The target was a DUF2958 domain-containing protein from Mucilaginibacter: MENKYPKLFTDEQFSKLIENGSDNSFEKDYPPVVKLFMTNTLCTWLISELDPGYPEIAFGLCDLGMGFPEMGSVSIQKLLDAEDFWRCIKRDNFFEGNYPLSVYAYAARRDEAITENETALKNAAKALKL

The starting nanobody, numbered sequentially along its chain, was: QVQLVESGGGLVQPGGRLRLSCAASGFSFARYIMQWYRQSPGTERELVAAIPGSWFSADYGDSVKGRFTISRDNAKTTVYLEMNSLKPEDTATYYCSAFYSGQEYWGRGTQVTVSS

A model of the two together, with the target as the first chain:
Amino acid sequence: MENKYPKLFTDEQFSKLIENGSDNSFEKDYPPVVKLFMTNTLCTWLISELDPGYPEIAFGLCDLGMGFPEMGSVSIQKLLDAEDFWRCIKRDNFFEGNYPLSVYAYAARRDEAITENETALKNAAKALKL
Amino acid sequence: QVQLVESGGGLVQPGGRLRLSCAASGFSFARYIMQWYRQSPGTERELVAAIPGSWFSADYGDSVKGRFTISRDNAKTTVYLEMNSLKPEDTATYYCSAFYSGQEYWGRGTQVTVSS
Repeated sequence: MENKYPKLFTDEQFSKLIENGSDNSFEKDYPPVVKLFMTNTLCTWLISELDPGYPEIAFGLCDLGMGFPEMGSVSIQKLLDAEDFWRCIKRDNFFEGNYPLSVYAYAARRDEAITENETALKNAAKALKL
Repeated sequence: QVQLVESGGGLVQPGGRLRLSCAASGFSFARYIMQWYRQSPGTERELVAAIPGSWFSADYGDSVKGRFTISRDNAKTTVYLEMNSLKPEDTATYYCSAFYSGQEYWGRGTQVTVSS
């Protein structure tokens, strides 16, 4: 499948996101593959899956900077359509998703924002018995 | 087993309001785009509203914009449709649907009738 969003995902990341989205198991819980953010805002997304039939639809953890990070689906195209000259969607090239998305969601709920703090993530993993 | 169960339909006068609910189970609710469709006899099923998970970019059909509001509660695995300023042309069977990753589920529908 050709990478529909090469400015946001590398070809390897895009392929991994599609692979994760192709798994139809009920209990899947993949690590986030990529971290996106919108410049000049507090908005951050940890994306773990793309819909293989509709690659503009992603699943991940969304933090709009309002204290209520939440897992859910999001349209990548709608994120890009929301851009203006101040606020652009970019990839964090230093991000590594070392825990399942549920662990990031648990820690983010407790911290009221997405966190990459290793202690917070380890505590979240222990609480989820992962 | 996937279930989508709509409720809240009924008979209402023009200008009235109704609130539809769709209780969902048997799938990873947060992943799915939740939607309301409607269909009158002899017509094609038409999109009324759609809501993704944590991104609040809800979409509406042109004929219902400003009158209908879709919302969801992921903790209760429930999607809602608030219908205001109802018109006779809103009379239809309203269906809840869920879509993600090539998987599409439908409820059995609930009837909304707008008549004097």

Nothing here was measured; every structure and outcome is a computed prediction.

The first candidate changed the binder's F to Y at position 27, in CDR1, and Q to R at position 103, in CDR3. The start had no reliable pose, so neither residue had known contacts. The predicted effect was weaker binding. The candidate also failed to settle on the target, and the start remained the current lead.

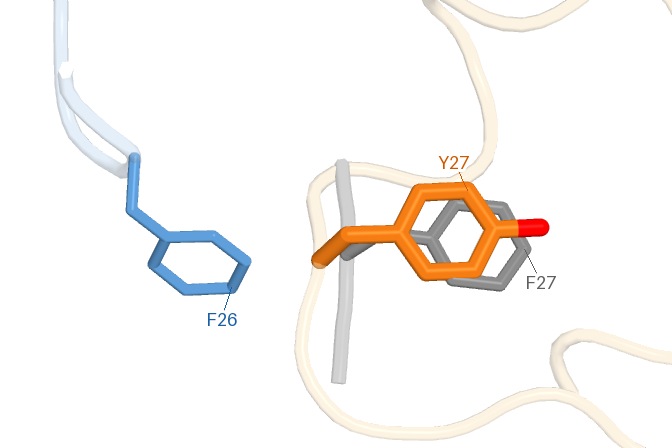
F to Y at position 27 near target F26, with the old side chain gray, the new one orange and target residues blue. These views use one predicted model apiece and draw its polar contacts as dashes; a bond that most other predictions lack is treated as absent in the text.

Next came Y to R at position 100, in CDR3, again with no old contacts to go by. This improved predicted binding and became the current lead. A clear pose emerged, with R100 hydrogen-bonding to the backbone of target G21. Arginine's long reach and hydrogen-bond donors may have anchored the loop, despite the like charge of target K28 nearby.

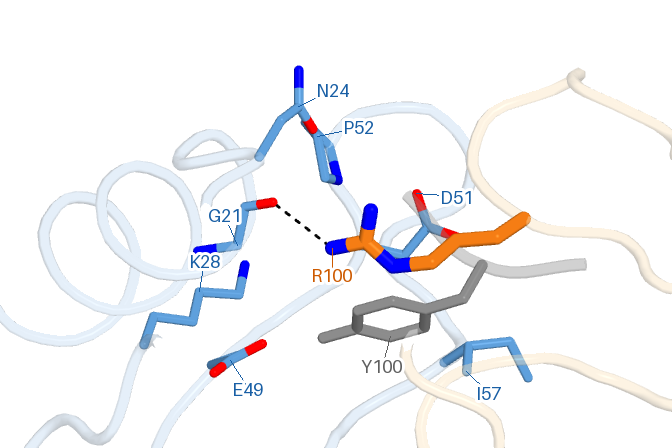
Y to R at position 100, with target G21, K28 and E49.

I to L at position 33 (CDR1) was paired with F to W at position 56 (CDR2). I33 had rested against target Y54 and I57, and F56 against target L79. One would expect this candidate to bind more weakly than the current lead. Its pose became uncertain, perhaps because shape mattered here as well as hydrophobicity.

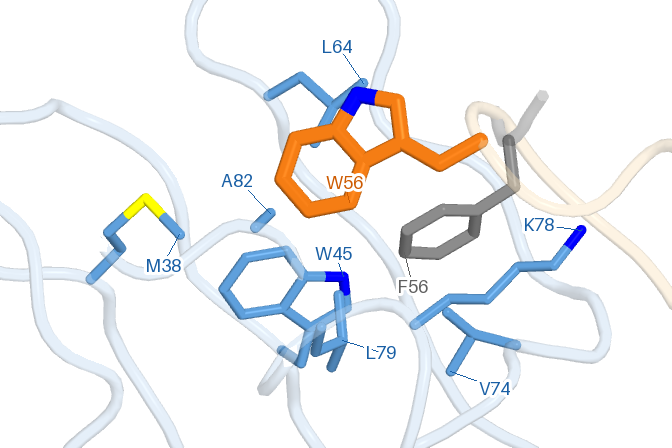
F to W at position 56, with target W45, V74 and L79.

Another pair was R to D at position 31 (CDR1) and W to S at position 55 (CDR2). R31 had lain against target K28, E49 and F59, forming a salt bridge with E49, while W55 touched target W45 and L64. Predicted binding became much weaker, with no dependable pose. Either the reversed charge or the missing aromatic ring could have been responsible.

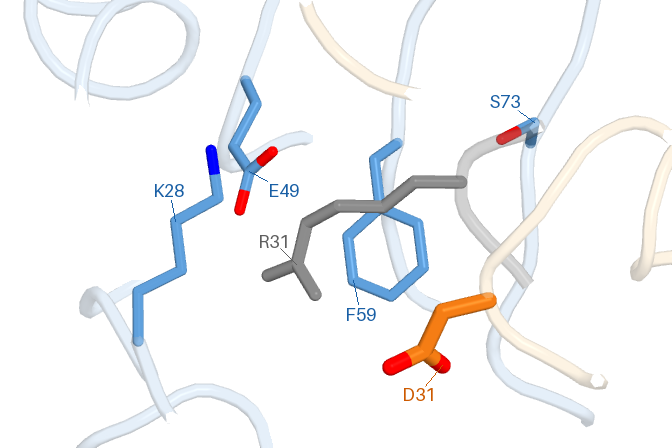
R to D at position 31, with target K28, E49 and F59.

I to D at position 33 replaced, on its own, the side chain lying against target Y54 and I57. It sharply reduced predicted binding and left the pose unresolved. A short, negatively charged side chain probably sat poorly beside those largely nonpolar neighbors.

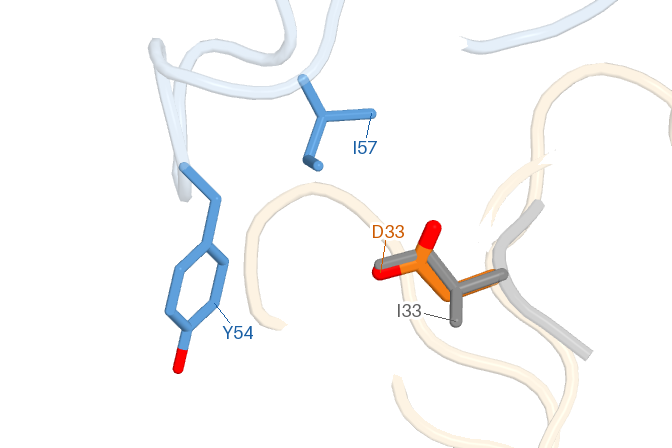
I to D at position 33, with target Y54 and I57.

S to I at position 101 altered a CDR3 residue that hydrogen-bonded to target D51 through both backbone and side chain. This candidate was expected to bind far more weakly, and no clear pose survived. Branched, nonpolar isoleucine likely made a poor partner for that polar spot.

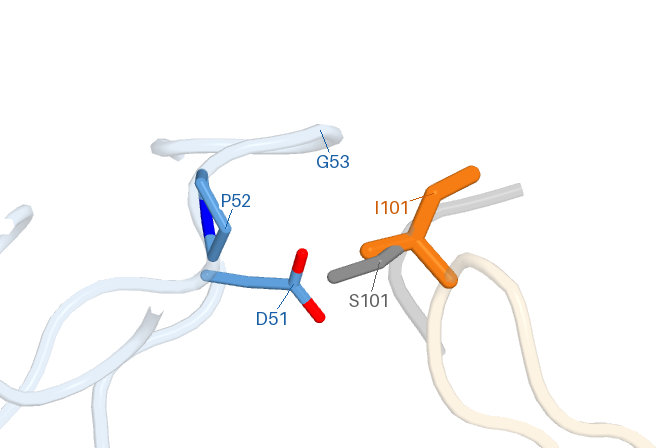
S to I at position 101, with target D51, P52 and G53.

R to E at position 31 and S to K at position 101 then replaced the binder's partners for target E49 and D51, respectively. The computed effect was much weaker binding, without a settled pose. Glutamate may have repelled E49, and lysine may have been too long for serine's place.

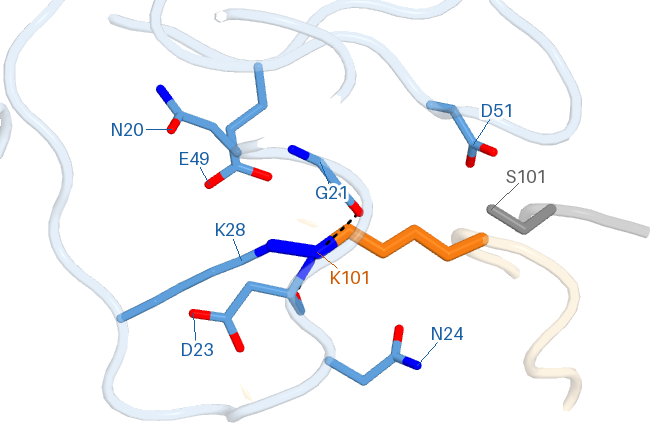
S to K at position 101, with target N24, E49 and D51.

R to T at position 31 came with I to R at position 33, changing the residues that met target E49 and F59, and Y54 and I57. Predicted binding fell steeply, and the pose was again uncertain. Threonine could not supply the salt bridge, although the new arginine may also have contributed.

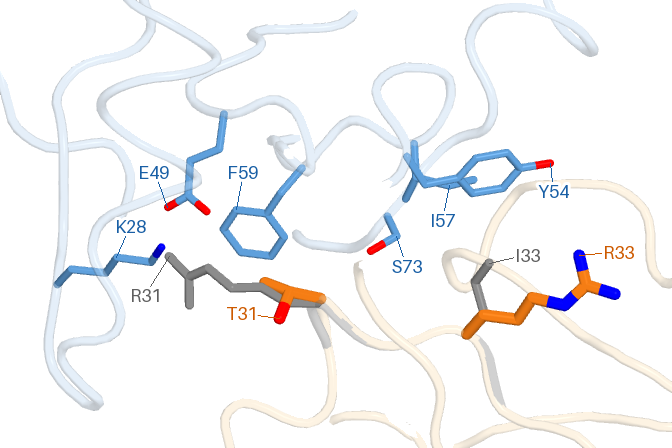
R to T at position 31 and I to R at position 33, laid onto the earlier pose with target E49, Y54, I57 and F59.

In CDR3, S to N at position 101 was combined with G to K at position 102. S101 had bonded to target D51, while G102 had no consistent contact. This candidate was expected to bind more tightly and became the current lead. N101 kept the backbone bond to D51, touched target P52 and hydrogen-bonded to the backbone of target G53. K102 also leaned on that glycine, and binder R100 gained a salt bridge with target E49. The wider network probably helped, though neither mutation was tested alone.

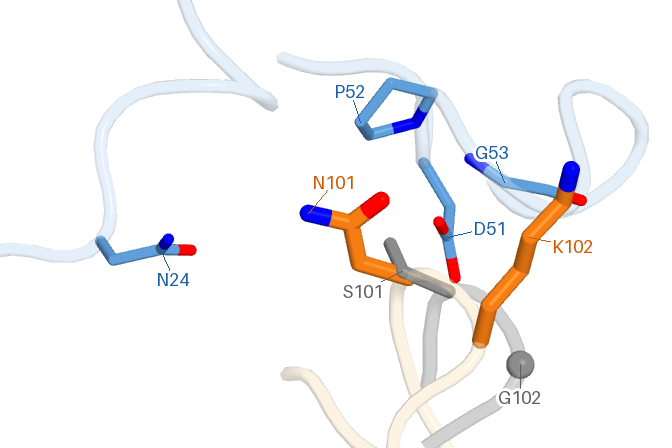
S to N at position 101 and G to K at position 102, with target D51, P52 and G53.

A to L at position 30 enlarged a CDR1 residue whose backbone bonded to target S73. Predicted binding was neither stronger nor weaker, so the current lead stood. L30 reached target F59 and M71, but one bond to S73 and binder R100's salt bridge disappeared, plausibly cancelling the gain.

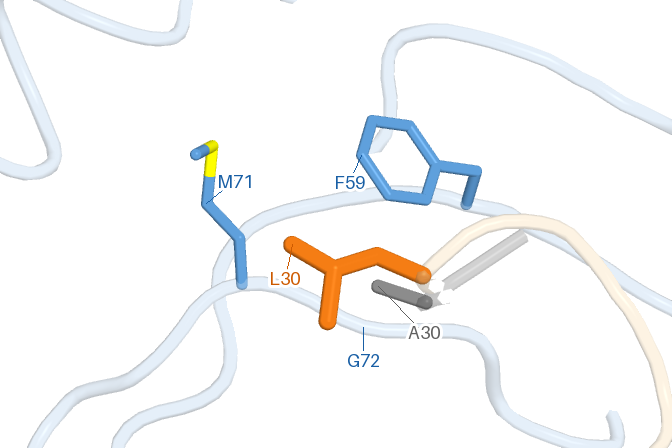
A to L at position 30, with target F59 and M71.

Two CDR2 mutations followed: S to D at position 54 and D to Q at position 59. S54 had grazed target E70, and D59 had formed a salt bridge with target K78. The pair reduced predicted binding. D54 found contacts along target S73, V74 and S75, but Q59 held nothing, and binder I33 left target Y54. The lost salt bridge and packing may have outweighed the additions.

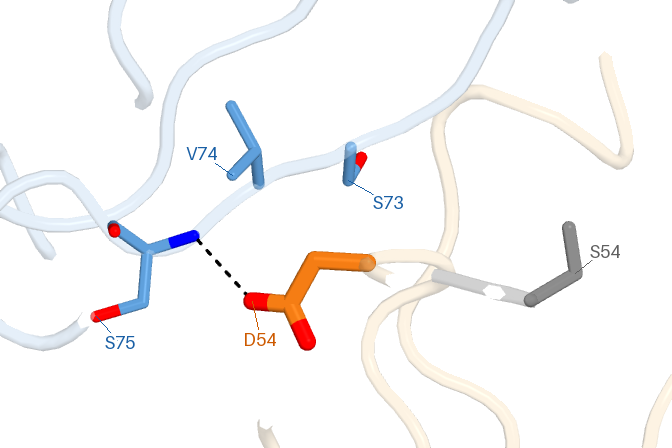
S to D at position 54, with the old binder laid onto the new pose beside target S73, V74 and S75.

F to M at position 27 accompanied F to V at position 56. The old rings had brushed target F26 and rested on target L79, respectively. One would expect weaker binding from this candidate. M27 still only brushed F26, while V56 met target V74 instead of L79. Valine may have been too small to fill phenylalanine's space.

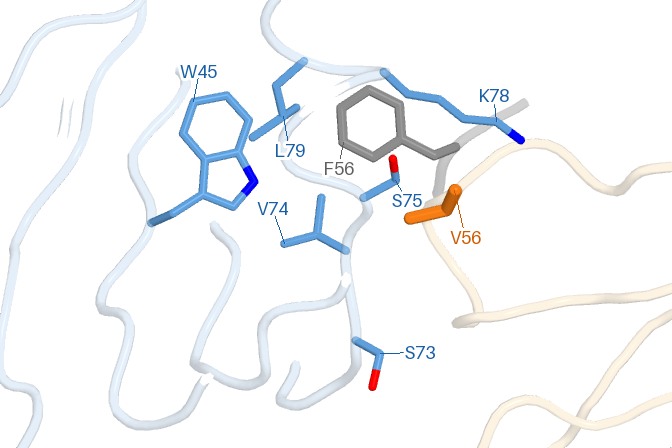
F to V at position 56, with target V74 and L79.

A to G at position 58 (CDR2) was tried with F to L at position 99 (CDR3). A58 had just reached target K78, and F99 had no lasting contact. The predicted effect was stronger binding, making this the current lead. Neither new residue steadily touched the target, though binder S57 gained a backbone hydrogen bond to K78. The contacts left the improvement largely unexplained.

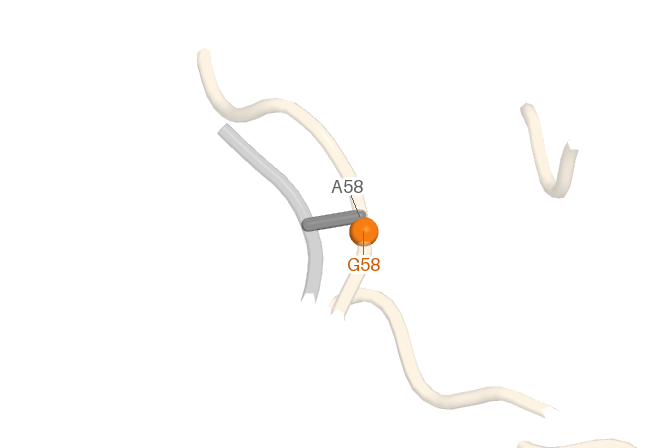
A to G at position 58, with no target residue close enough to be drawn.

P to L at position 52 changed a CDR2 residue that only skimmed target I57 and S73. It improved predicted binding and took over as the current lead. L52 nestled against target I57, V74 and S75, and binder G53 gained a backbone bond with target S73, although binder S57 lost its bond. Leucine probably filled a partly hydrophobic patch, and removing proline may have freed the backbone.

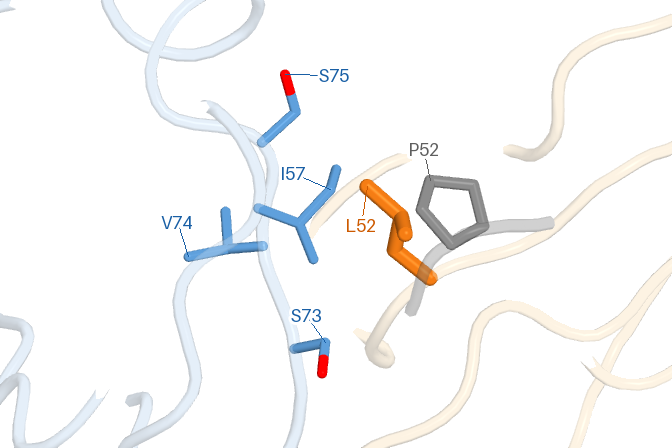
P to L at position 52, with target I57, S73, V74 and S75.

S to N at position 28 (CDR1) was joined by L to F at position 52. S28 had sat against target F26, and L52 against target I57, V74 and S75. This candidate was expected to bind more weakly. N28 scarcely met F26, F52 traded V74 for target K78, and binder A30 lost its bond to target S73. The larger ring may have nudged the loops out of place.

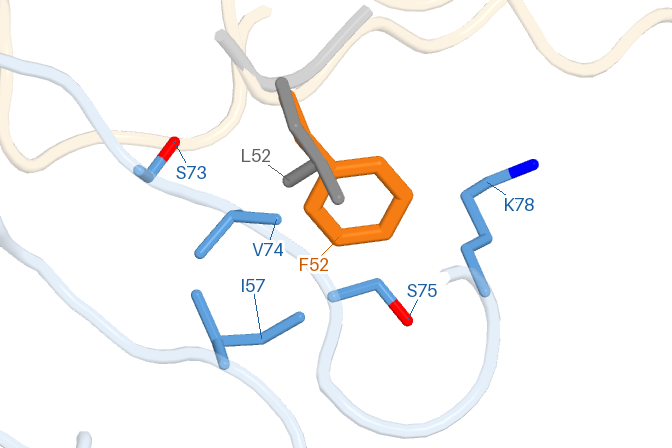
L to F at position 52, with target I57, V74, S75 and K78.

A to L at position 30 returned, now with I to K at position 33. A30 had bonded to target S73 through its backbone, and I33 by now barely reached target I57. Predicted binding grew stronger, and this became the current lead. L30 kept that bond and added packing against target M71, while K33 had no steady partner and hydrogen bonds were lost at binder R31 and R100. Since L30 alone had been neutral earlier, the gain may have depended on K33 or on the intervening mutations.

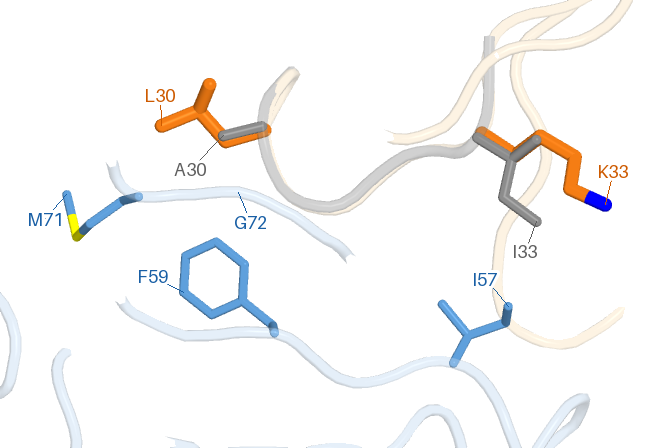
A to L at position 30 and I to K at position 33, with target I57, F59 and M71.

R to M at position 31 was paired with L to F at position 99. R31 still formed its salt bridge with target E49, and L99 now touched target Y54. The pair greatly reduced predicted binding. M31 kept the packing against target K28 and F59 but lost E49, while F99 and binder K102 both lost Y54. Either loss could have mattered.

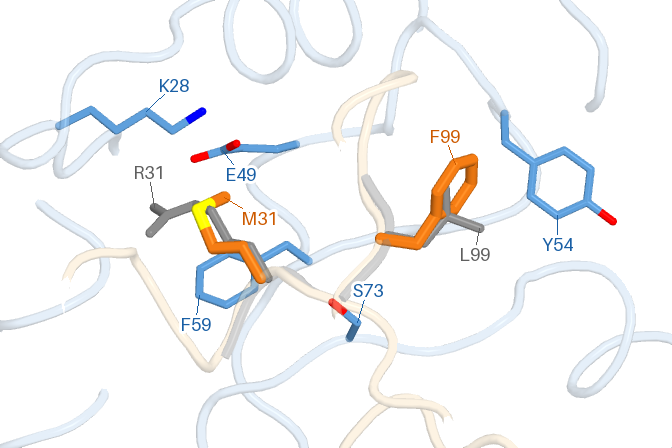
R to M at position 31 and L to F at position 99, with target E49, Y54 and F59.

L to D at position 52 came with G to S at position 53. L52 had covered target I57 and S73 through S75, and binder G53 had lightly touched S73. One would expect far weaker binding from this candidate. D52 kept only I57 of those partners while forming a salt bridge with target K78, and S53 hydrogen-bonded to the backbone of S73. The new polar bonds apparently could not replace leucine's packing.

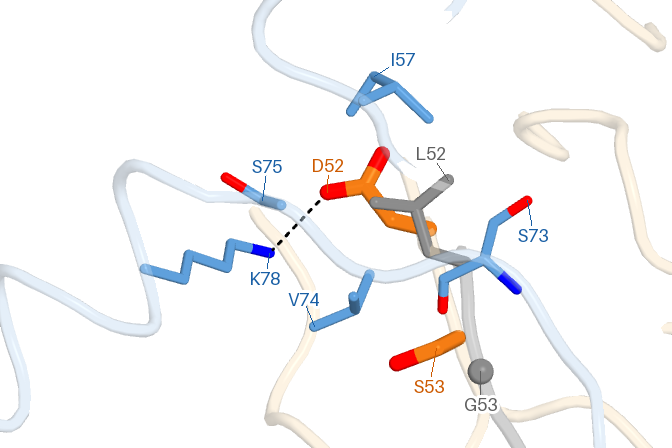
L to D at position 52 and G to S at position 53, with target I57, S73, V74 and K78.

The best design overall carried L30, K33, L52, G58, L99, R100, N101 and K102. It had a confidently modelled interface and was predicted to bind far better than the start: QVQLVESGGGLVQPGGRLRLSCAASGFSFLRYKMQWYRQSPGTERELVAAILGSWFSGDYGDSVKGRFTISRDNAKTTVYLEMNSLKPEDTATYYCSALRNKQEYWGRGTQVTVSS

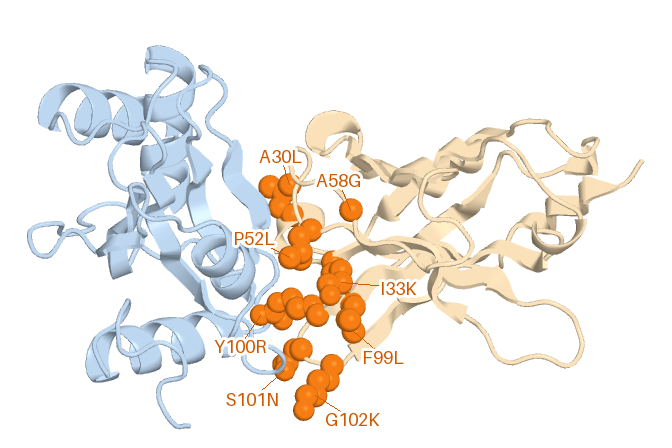
The final complex, with the target pale blue, the binder pale orange and side chains that differ from the start as orange spheres.

Against this target, the predictions favored a polar CDR3 anchor: arginine at binder position 100 to reach the backbone of target G21, and a compact hydrogen-bonding residue at 101 beside target D51 and G53. Binder L99 and K102 added packing against target Y54. The predictions also favored keeping binder R31 opposite target E49 and binder D59 opposite target K78. Every candidate without R31 fared far worse, though each carried a second mutation.

Elsewhere, the models preferred well-fitted hydrophobic side chains: leucine at 52 against target I57 and V74, with W55 on target C62 and L64, F56 on V74 and L30 on M71. They argued against aspartate at binder position 33 and isoleucine at 101 and, from paired mutations only, against acids at 31 or 52, phenylalanine at 52 and resizing F56. A new salt bridge or hydrogen bond was no guarantee of better predicted binding when existing packing was given up.